The starting design is a nanobody (VHH) against tetratricopeptide repeat protein 12-like isoform X2 from Diaphorina citri. Every structure and binding effect here is computed, not measured.

Target: MMYDFMRSVEIDAMRRFEERKARQDIADHFKANGNKAFQSGQYEAALVQYDKAIEQVRDSPVLYTNRALTLLHLQLYDPVLPDCDKALRLDEDNMKAHLYKARAMHNLGQREEAKEYIRELVEKYPTRRKLVENYTQAFEQE

Starting nanobody: QVQLQESGGGLVQAGGSLRLSCAASGSSISDKIVGWYRQAPGKQREFVAISVASLKSLAGSVKGRFTISRDNAKNTVYLQMNSLEPEDTAVYYCNVLRNGVHYWGQGTQVTVSA

Predicted starting complex, target first:
């Protein structure tokens, strides 16, 4: 009786592991397709592929920052913010997510909020100051 | 070429609800970026919502009140608008983004009275 219960728990655990691995494999396939489309400048196709990857795996910061960057290329700024916020909940030190968020805020007309965000970012990550300032200069003309 | 036809607009009292529909023809929307935009009198057209595969994103001003959905089998996208306010008064446009080109419908008028 105890042995049968423990085996049932082990069988259930194995099934869940295999299901998660299958979803990860599918997500990796979509991510690779998204990367190819992105590199070719096919940002609409890239967006669809990264979104399909996120349908399978919801805890990868890279998928959210890839989708956010793709949205920026498409000038669809509103949905960039929740993608960056998700990436930052998963990895609070994700510099791509921070910079993409500031860029989206700027393009949404939240210019004072974006400036303050950048100021706080430099204070928190002083060794990244040059990276942050260079990226900010690149998008301020947008 | 995709063609878009909006419907479901009209006059509604504040606090009311409307459901907009956008029927697409000429191309499937299942692998497309579809969305809703609106234009109030004297204002620029503004983003309301987009839908991709699982991504659904709404403008901050309508978050929690509006919902975007789609039915790929019917080639149709929907905008459910709840808790409507007079500030939601606008012409609402369906949009499909394909190959760098935005395809627009003719728009449907939504008027919210106090």
């Amino acid at each position: 009786m105890m042995y049968d219960f423990m085996r049932s728990v082990e069988i259930d655990a194995m099934r869940r592991f295999e299901e998660r691995k299958a979803r990860q494999d599918i997500a990796d396939h979509f991510k690779a397709n998204g990367n190819k489309a992105f590199q070719s400048g096919q940002y609409e196709a890239a967006l669809v592929q990264y979104d399909k990857a996120i349908e399978q795996v919801r805890d990868s910061p890279v998928l959210y920052t890839n989708r956010a960057l793709t949205l920026l290329h498409l000038q669809l700024y509103d949905p960039v913010l929740p993608d960056c916020d998700k990436a930052l909940r998963l990895d609070e030190d994700n510099m791509k997510a921070h910079l993409y968020k500031a860029r989206a805020m700027h393009n949404l007309g939240q210019r004072e909020e974006a400036k303050e965000y950048i100021r706080e970012l430099v204070e928190k990550y002083p060794t990244r100051r040059k990276l942050v300032e260079n990226y900010t200069q690149a998008f301020e003309q947008e | 070429q995709v063609q878009l036809q909006e419907s479901g607009g009209g006059l509604v009292q504040a606090g009311g609800s409307l459901r907009l529909s956008c029927a697409a023809s000429g191309s499937s929307i299942s692998d497309k970026i579809v969305g809703w935009y609106r234009q109030a009198p004297g204002k620029q057209r503004e983003f309301v919502a987009i839908s991709v595969a699982s991504l659904k994103s709404l403008a901050g001003s309508v978050k929690g009140r509006f919902t975007i959905s789609r039915d790929n089998a019917k080639n149709t996208v929907y905008l459910q608008m709840n808790s409507l306010e007079p500030e939601d008064t606008a012409v609402y446009y369906c949009n499909v983004l394909r190959n760098g080109v935005h395809y627009w419908g003719q728009g449907t008028q939504v008027t919210v009275s106090a």

Residues are numbered sequentially along each chain, not by an antibody scheme. The nanobody sits on a mostly helical surface. In CDR2, the backbones of Ala53, Ser54 and Leu55 hydrogen-bond to the target's Asp51, while Val52 rests against the target's Leu47 and Val48. Ile33 in CDR1 and Leu97 and Gly100 in CDR3 meet the target's Glu44. Each variant is compared with the baseline, the best design so far.

## Substitutions in all three loops

Would Ile33→Lys + Ser54→Ala + Leu97→Val compromise the nanobody's hold? Yes, severely, according to the prediction, which finds no reliable placement. Lysine brings charge to where Ile33 met the target's Leu47, alanine lacks the hydroxyl that bonded to Asp51, and valine shortens the reach toward Leu74. Their effects cannot be separated.

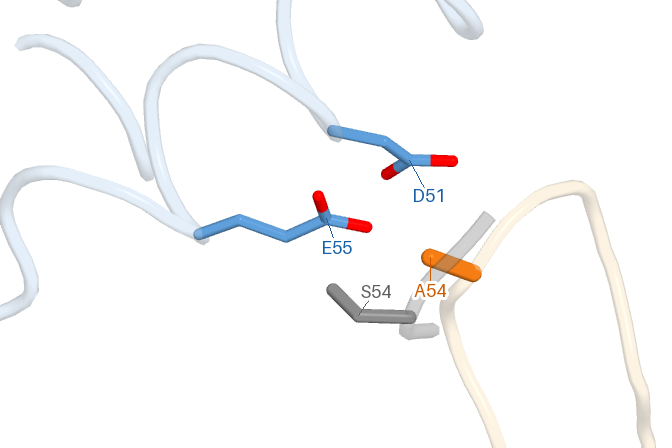
Ser54→Ala beside the target's Asp51 and Glu55, with the old side chain gray, the new one orange and target residues blue. Only one of the repeated predictions is pictured each time, with dashes for its possible hydrogen bonds; the text follows the consensus of the predictions, so the two can differ.

## Isoleucine at 55

Does Leu55→Ile help or harm? It greatly harms predicted binding. Leu55 lay against the target's Arg67 and bonded to Asp51 through its backbone, but the variant has no dependable pose. Isoleucine branches closer to the backbone, which may strain this loop.

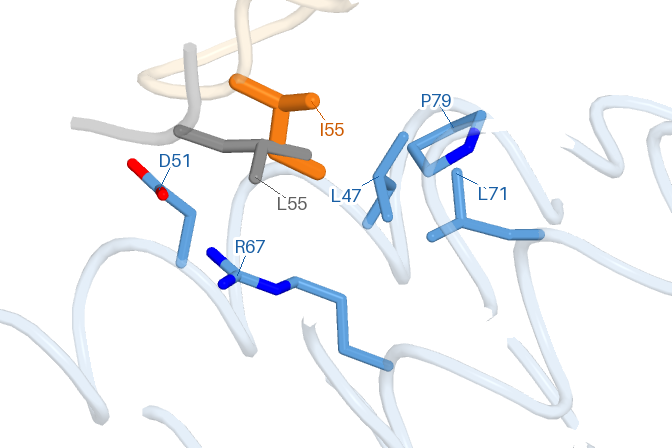
Leu55→Ile with the target's Leu47, Asp51, Arg67, Leu71 and Pro79.

## Proline at 53

Which binds more tightly, the Ala53→Pro variant or the baseline? The baseline is predicted to. Proline touches the target's Val48 but gives up alanine's backbone bond to Asp51, probably because it has no amide hydrogen to donate.

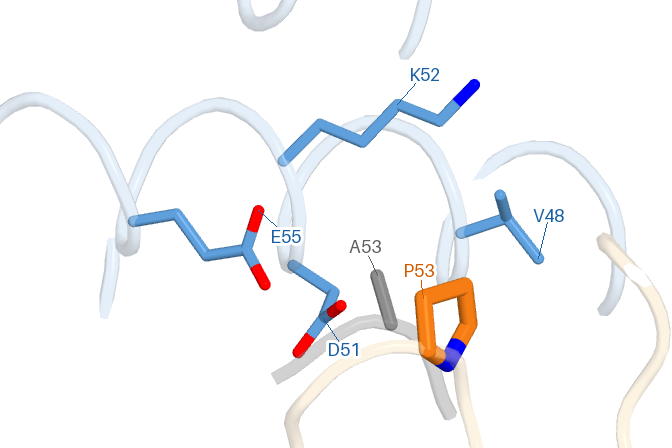
Ala53→Pro with the target's Val48, Asp51, Lys52 and Glu55.

## Three neighbors in CDR2

How is binding affected by Ala53→Gly + Ser54→Leu + Leu55→Val? Very negatively in the model, which cannot settle on a pose. All three original residues bonded to the target's Asp51. Added flexibility, a lost hydroxyl or valine's isoleucine-like branching could each contribute.

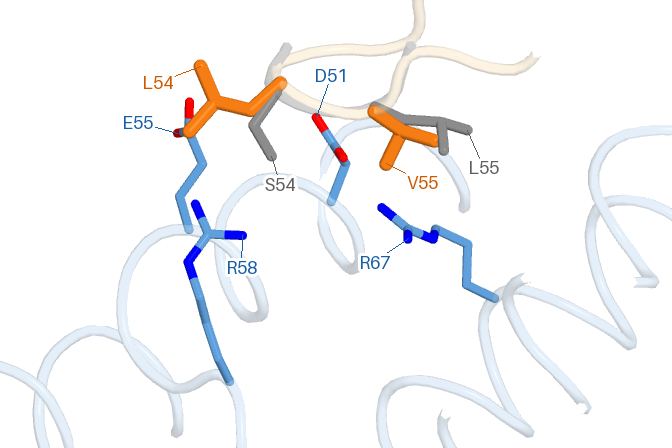
Ser54→Leu and Leu55→Val, laid onto the earlier pose, with the target's Asp51, Glu55, Arg58 and Arg67.

## Positions 33, 54 and 99

Does Ile33→Arg + Ser54→Thr + Asn99→Gly undermine what the baseline does well? Yes, predicted binding falls sharply and no convincing complex forms. Asn99 only grazed the target's Glu44, so the charge near Leu47 or the extra methyl near Asp51 seem likelier causes, though neither is isolated.

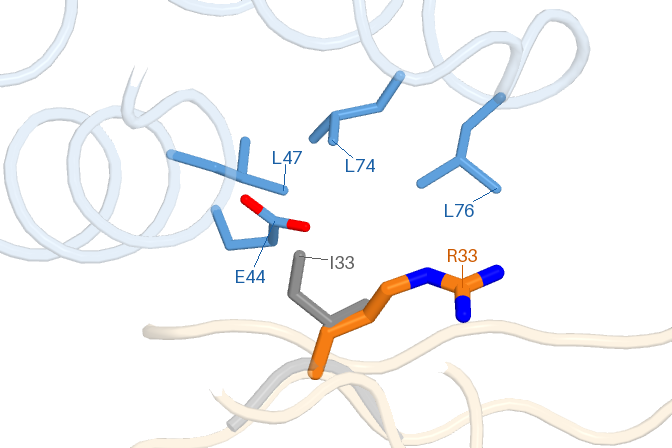
Ile33→Arg, laid onto the earlier pose, with the target's Glu44, Leu47, Leu74 and Leu76.

## Glycine at 55

Does Leu55→Gly disrupt association? No, predicted association is about the same. Position 55 lets go of the target's Asp51 and Arg67, and the pose shifts. Ile33 and Val52 leave the target's Leu47, and Ser54 loses its backbone bond to Asp51. Apparently in compensation, Ile33 reaches the target's Leu76, while Tyr37 and Arg45 engage its Asp78, the arginine through a salt bridge. The baseline stays.

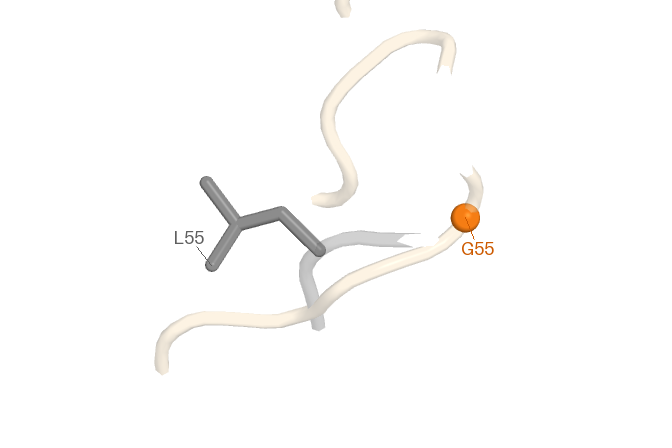
Leu55→Gly, with the old binder laid onto the new pose and no target residue close enough to draw.

## Asparagine at 58

Would Leu58→Asn loosen the hold? Unlikely; the predicted hold barely changes. Neither side chain keeps lasting contact with the target at this CDR2 position, and leucine is retained.

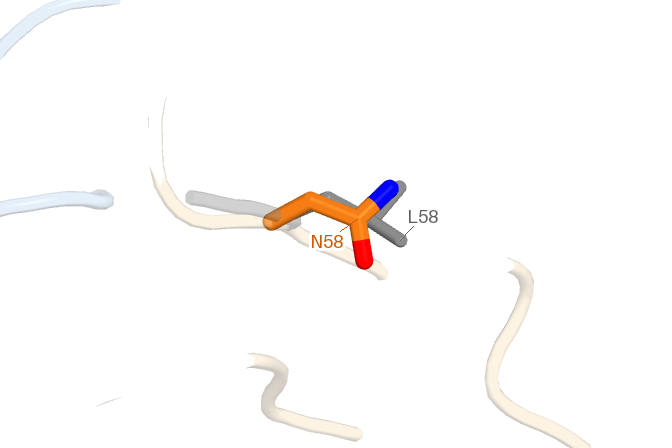
Leu58→Asn, with no target residue close enough to draw.

## Tyrosine at 97

Is Leu97→Tyr a help or a harm? A harm, the prediction says. Tyrosine bonds to the backbone of the target's Leu74, and both it and Ile33 reach Leu76. However, positions 33, 97 and 100 all lose the target's Glu44, which seems to outweigh those gains.

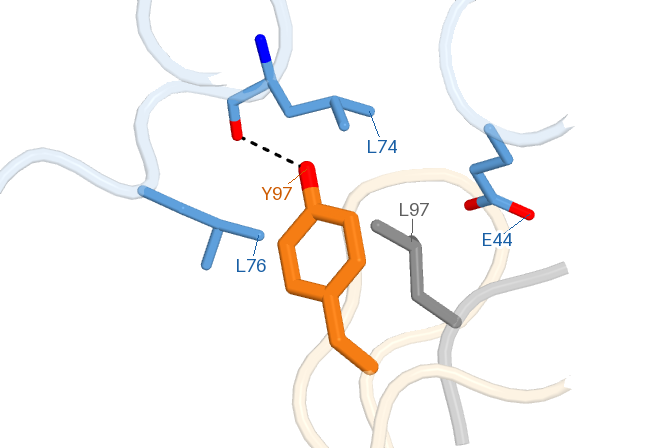
Leu97→Tyr with the target's Glu44, Leu74 and Leu76.

## Threonine at 53

Which holds the target more tightly, the Ala53→Thr variant or the baseline? The variant, by a wide predicted margin. Threonine keeps the backbone bond to the target's Asp51, adds hydroxyl bonds to Asp51 and Glu55, and leans against Lys52. Ser54 also gains a bond to Asp51's backbone, and Leu55 reaches the target's Leu71. A hydroxyl plausibly suits these acidic neighbors, and this becomes the baseline.

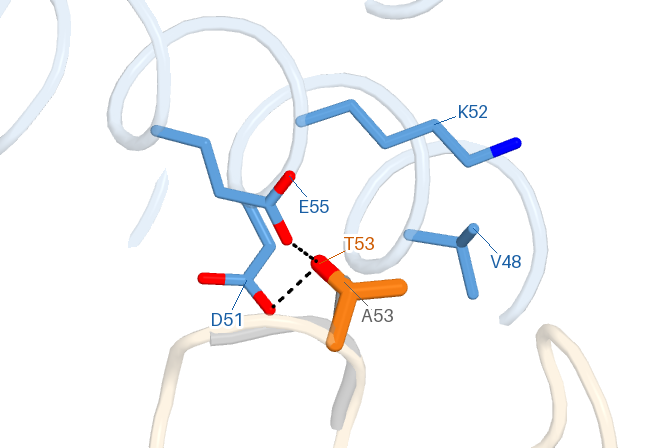
Ala53→Thr with the target's Val48, Asp51, Lys52 and Glu55.

## Arginine at 54

What does Ser54→Arg do to binding? It weakens it in the model. The backbone bond to the target's Asp51 survives, but serine's other hydrogen bonds disappear, as does a salt bridge from the nanobody's Asp31 to the target's Lys52. Despite the acids nearby, arginine lands close to the target's Arg58, which probably repels it.

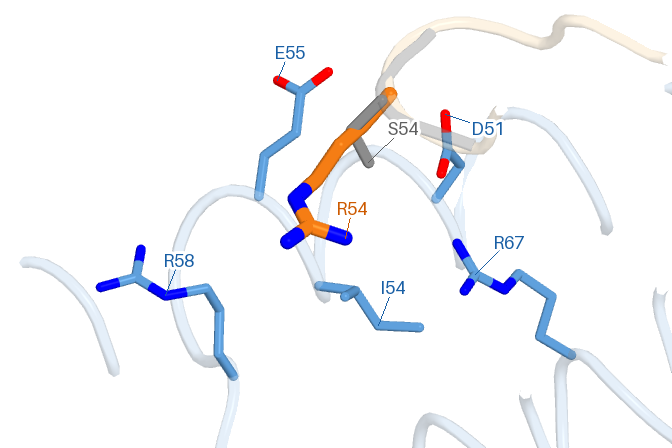
Ser54→Arg with the target's Asp51, Ile54, Glu55, Arg58 and Arg67.

## Serine at 59

Does Ala59→Ser undercut the baseline? No, it keeps pace in predicted binding. Both residues merely brush the target's Asp78 from CDR2, so the hydroxyl adds little. Alanine stays.

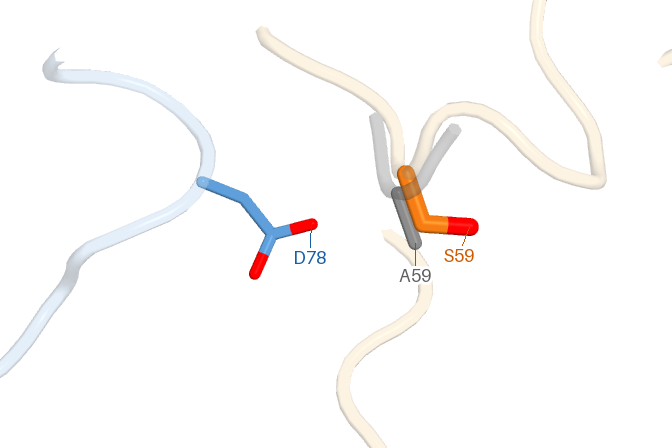
Ala59→Ser beside the target's Asp78.

## Serine at 53

Does Thr53→Ser disturb association? Yes, it is predicted to weaken. Serine keeps the backbone bond to the target's Asp51 and the bond to Glu55, but loses the side-chain bond to Asp51 and the contact with Lys52. Leu55 also leaves the target's Leu71. Threonine's methyl may both fill space and orient its hydroxyl.

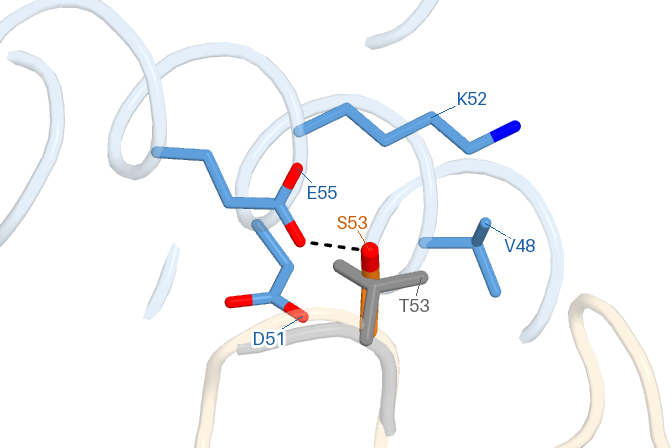
Thr53→Ser with the target's Val48, Asp51, Lys52 and Glu55.

## Tyrosine at 54

Would Ser54→Tyr compromise the hold? Unlikely; it is expected to tighten. Tyrosine keeps the backbone bond to the target's Asp51 and lies across Asp51, Lys52 and Glu55. Serine's other bonds go, along with Thr53's side-chain bonds and Leu55's contact with Leu71. Broad coverage by an uncharged ring apparently more than repays them, and this variant becomes the baseline.

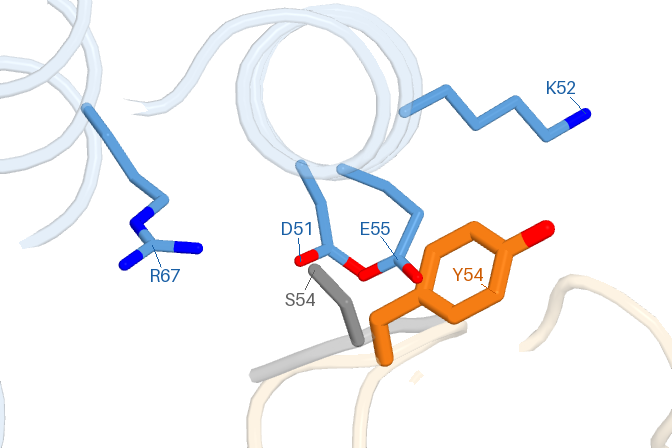
Ser54→Tyr with the target's Asp51, Lys52, Glu55 and Arg67.

## Positions 53, 57 and 98

Does Thr53→Met + Ser57→Asn + Arg98→Lys help or harm? It helps predicted binding. Methionine keeps the backbone bond to the target's Asp51 and the Lys52 contact, and extends to Val48. Asn57 meets the target's Pro79 as serine did, Lys98 skims Glu44 where arginine had no lasting contact, and Ile33 gains Leu76. Threonine's hydroxyl had already lost its partners, so a longer nonpolar chain makes sense, but no substitution can be credited alone. All three are carried forward.

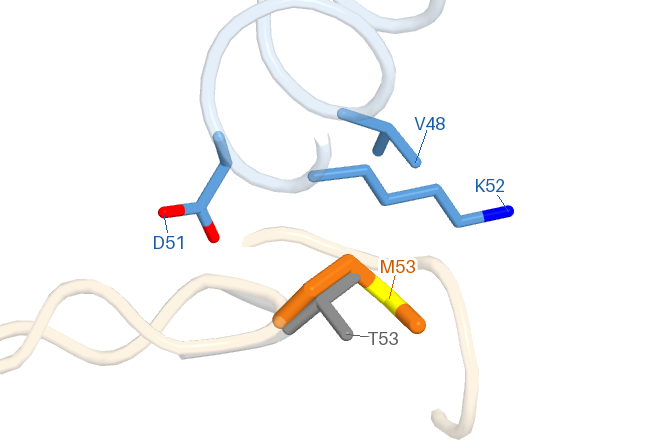
Thr53→Met with the target's Val48, Asp51 and Lys52.

## Asparagine at 54

Which binds more tightly, the Tyr54→Asn variant or the baseline? The baseline, and by far, in the prediction. Asparagine retains only the backbone bond to the target's Asp51, and Met53 loses both its own Asp51 bond and its Lys52 contact. This suggests the ring also steadies its neighbor.

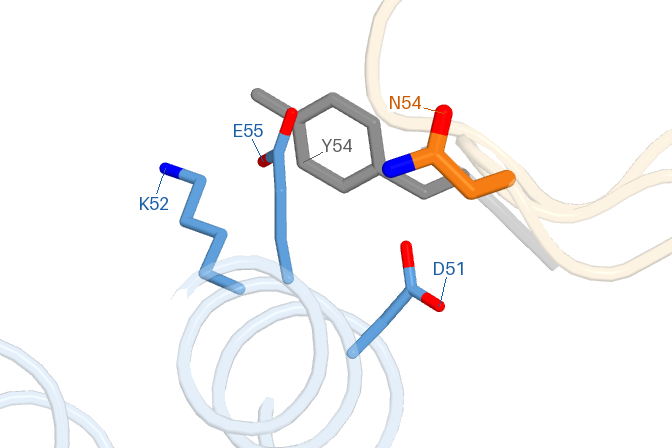
Tyr54→Asn with the target's Asp51, Lys52 and Glu55.

## Aspartate at 54

How does binding respond to Tyr54→Asp? Very poorly in the computation, which yields no trustworthy pose. The ring's coverage is gone, and a negative charge would face the target's Asp51 and Glu55, probably repelling both.

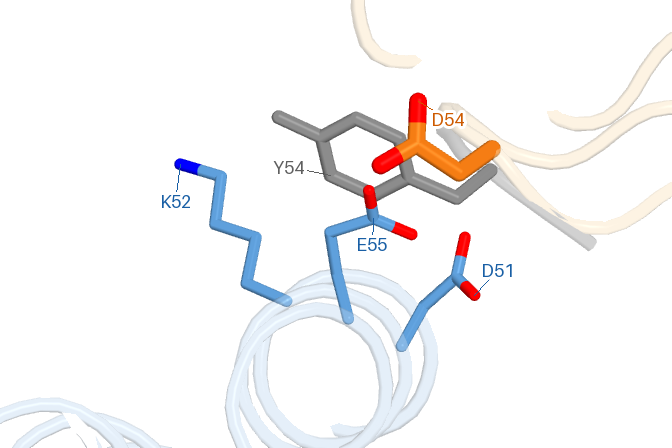
Tyr54→Asp, laid onto the earlier pose, with the target's Asp51, Lys52 and Glu55.

## Positions 33, 54 and 98

Does Ile33→Leu + Tyr54→Ser + Lys98→Asn undermine the baseline? Yes, predicted binding drops steeply, with no well-defined complex. The variant reshapes the residue meeting the target's Glu44, Leu47 and Leu76, removes the ring, and drops a charge near Glu44. Ser54 served in earlier designs, so the loss may depend on the combination.

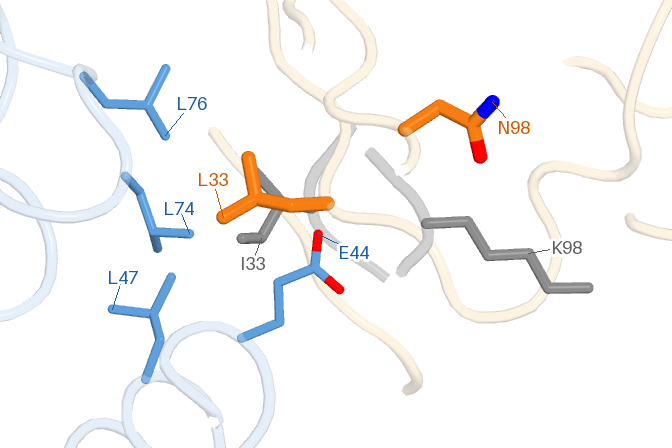
Ile33→Leu and Lys98→Asn with the target's Glu44, Leu47, Leu74 and Leu76.

## What this target wants

The best design overall carries Ala53→Met + Ser54→Tyr + Ser57→Asn + Arg98→Lys. It is predicted to bind far better than the start, with a confidently modelled interface.

Final nanobody: QVQLQESGGGLVQAGGSLRLSCAASGSSISDKIVGWYRQAPGKQREFVAISVMYLKNLAGSVKGRFTISRDNAKNTVYLQMNSLEPEDTAVYYCNVLKNGVHYWGQGTQVTVSA

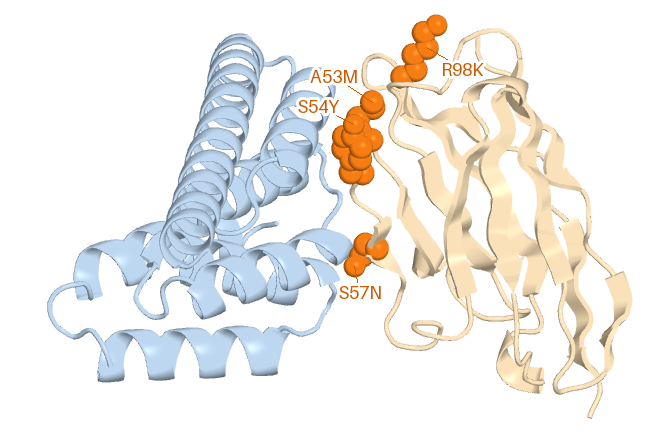
The final complex, with the target pale blue, the nanobody pale orange and side chains that differ from the start as orange spheres.

The predictions favor a CDR2 whose backbone at 53, 54 and 55 bonds to the target's Asp51. Position 53 does best reaching the target's Lys52, with threonine or, in the final combination, methionine. Position 54 favors tyrosine's broad ring, and 55 favors leucine over isoleucine, although glycine is tolerated in a shifted pose.

Around this core, the favored design keeps nonpolar Ile33, Ile50 and Val52 against the target's Leu47, Val48, Leu76 and Pro79, with framework Phe47 against Asp78. Leu97 and the backbones of Asn99 and Gly100 hold the target's Glu44. The substitutions tried at 58 and 59 matter little.

The predictions disfavor proline at 53, serine in place of threonine there, arginine, aspartate or asparagine at 54, and tyrosine at 97. Every variant replacing Ile33 also fares much worse, though always alongside other substitutions.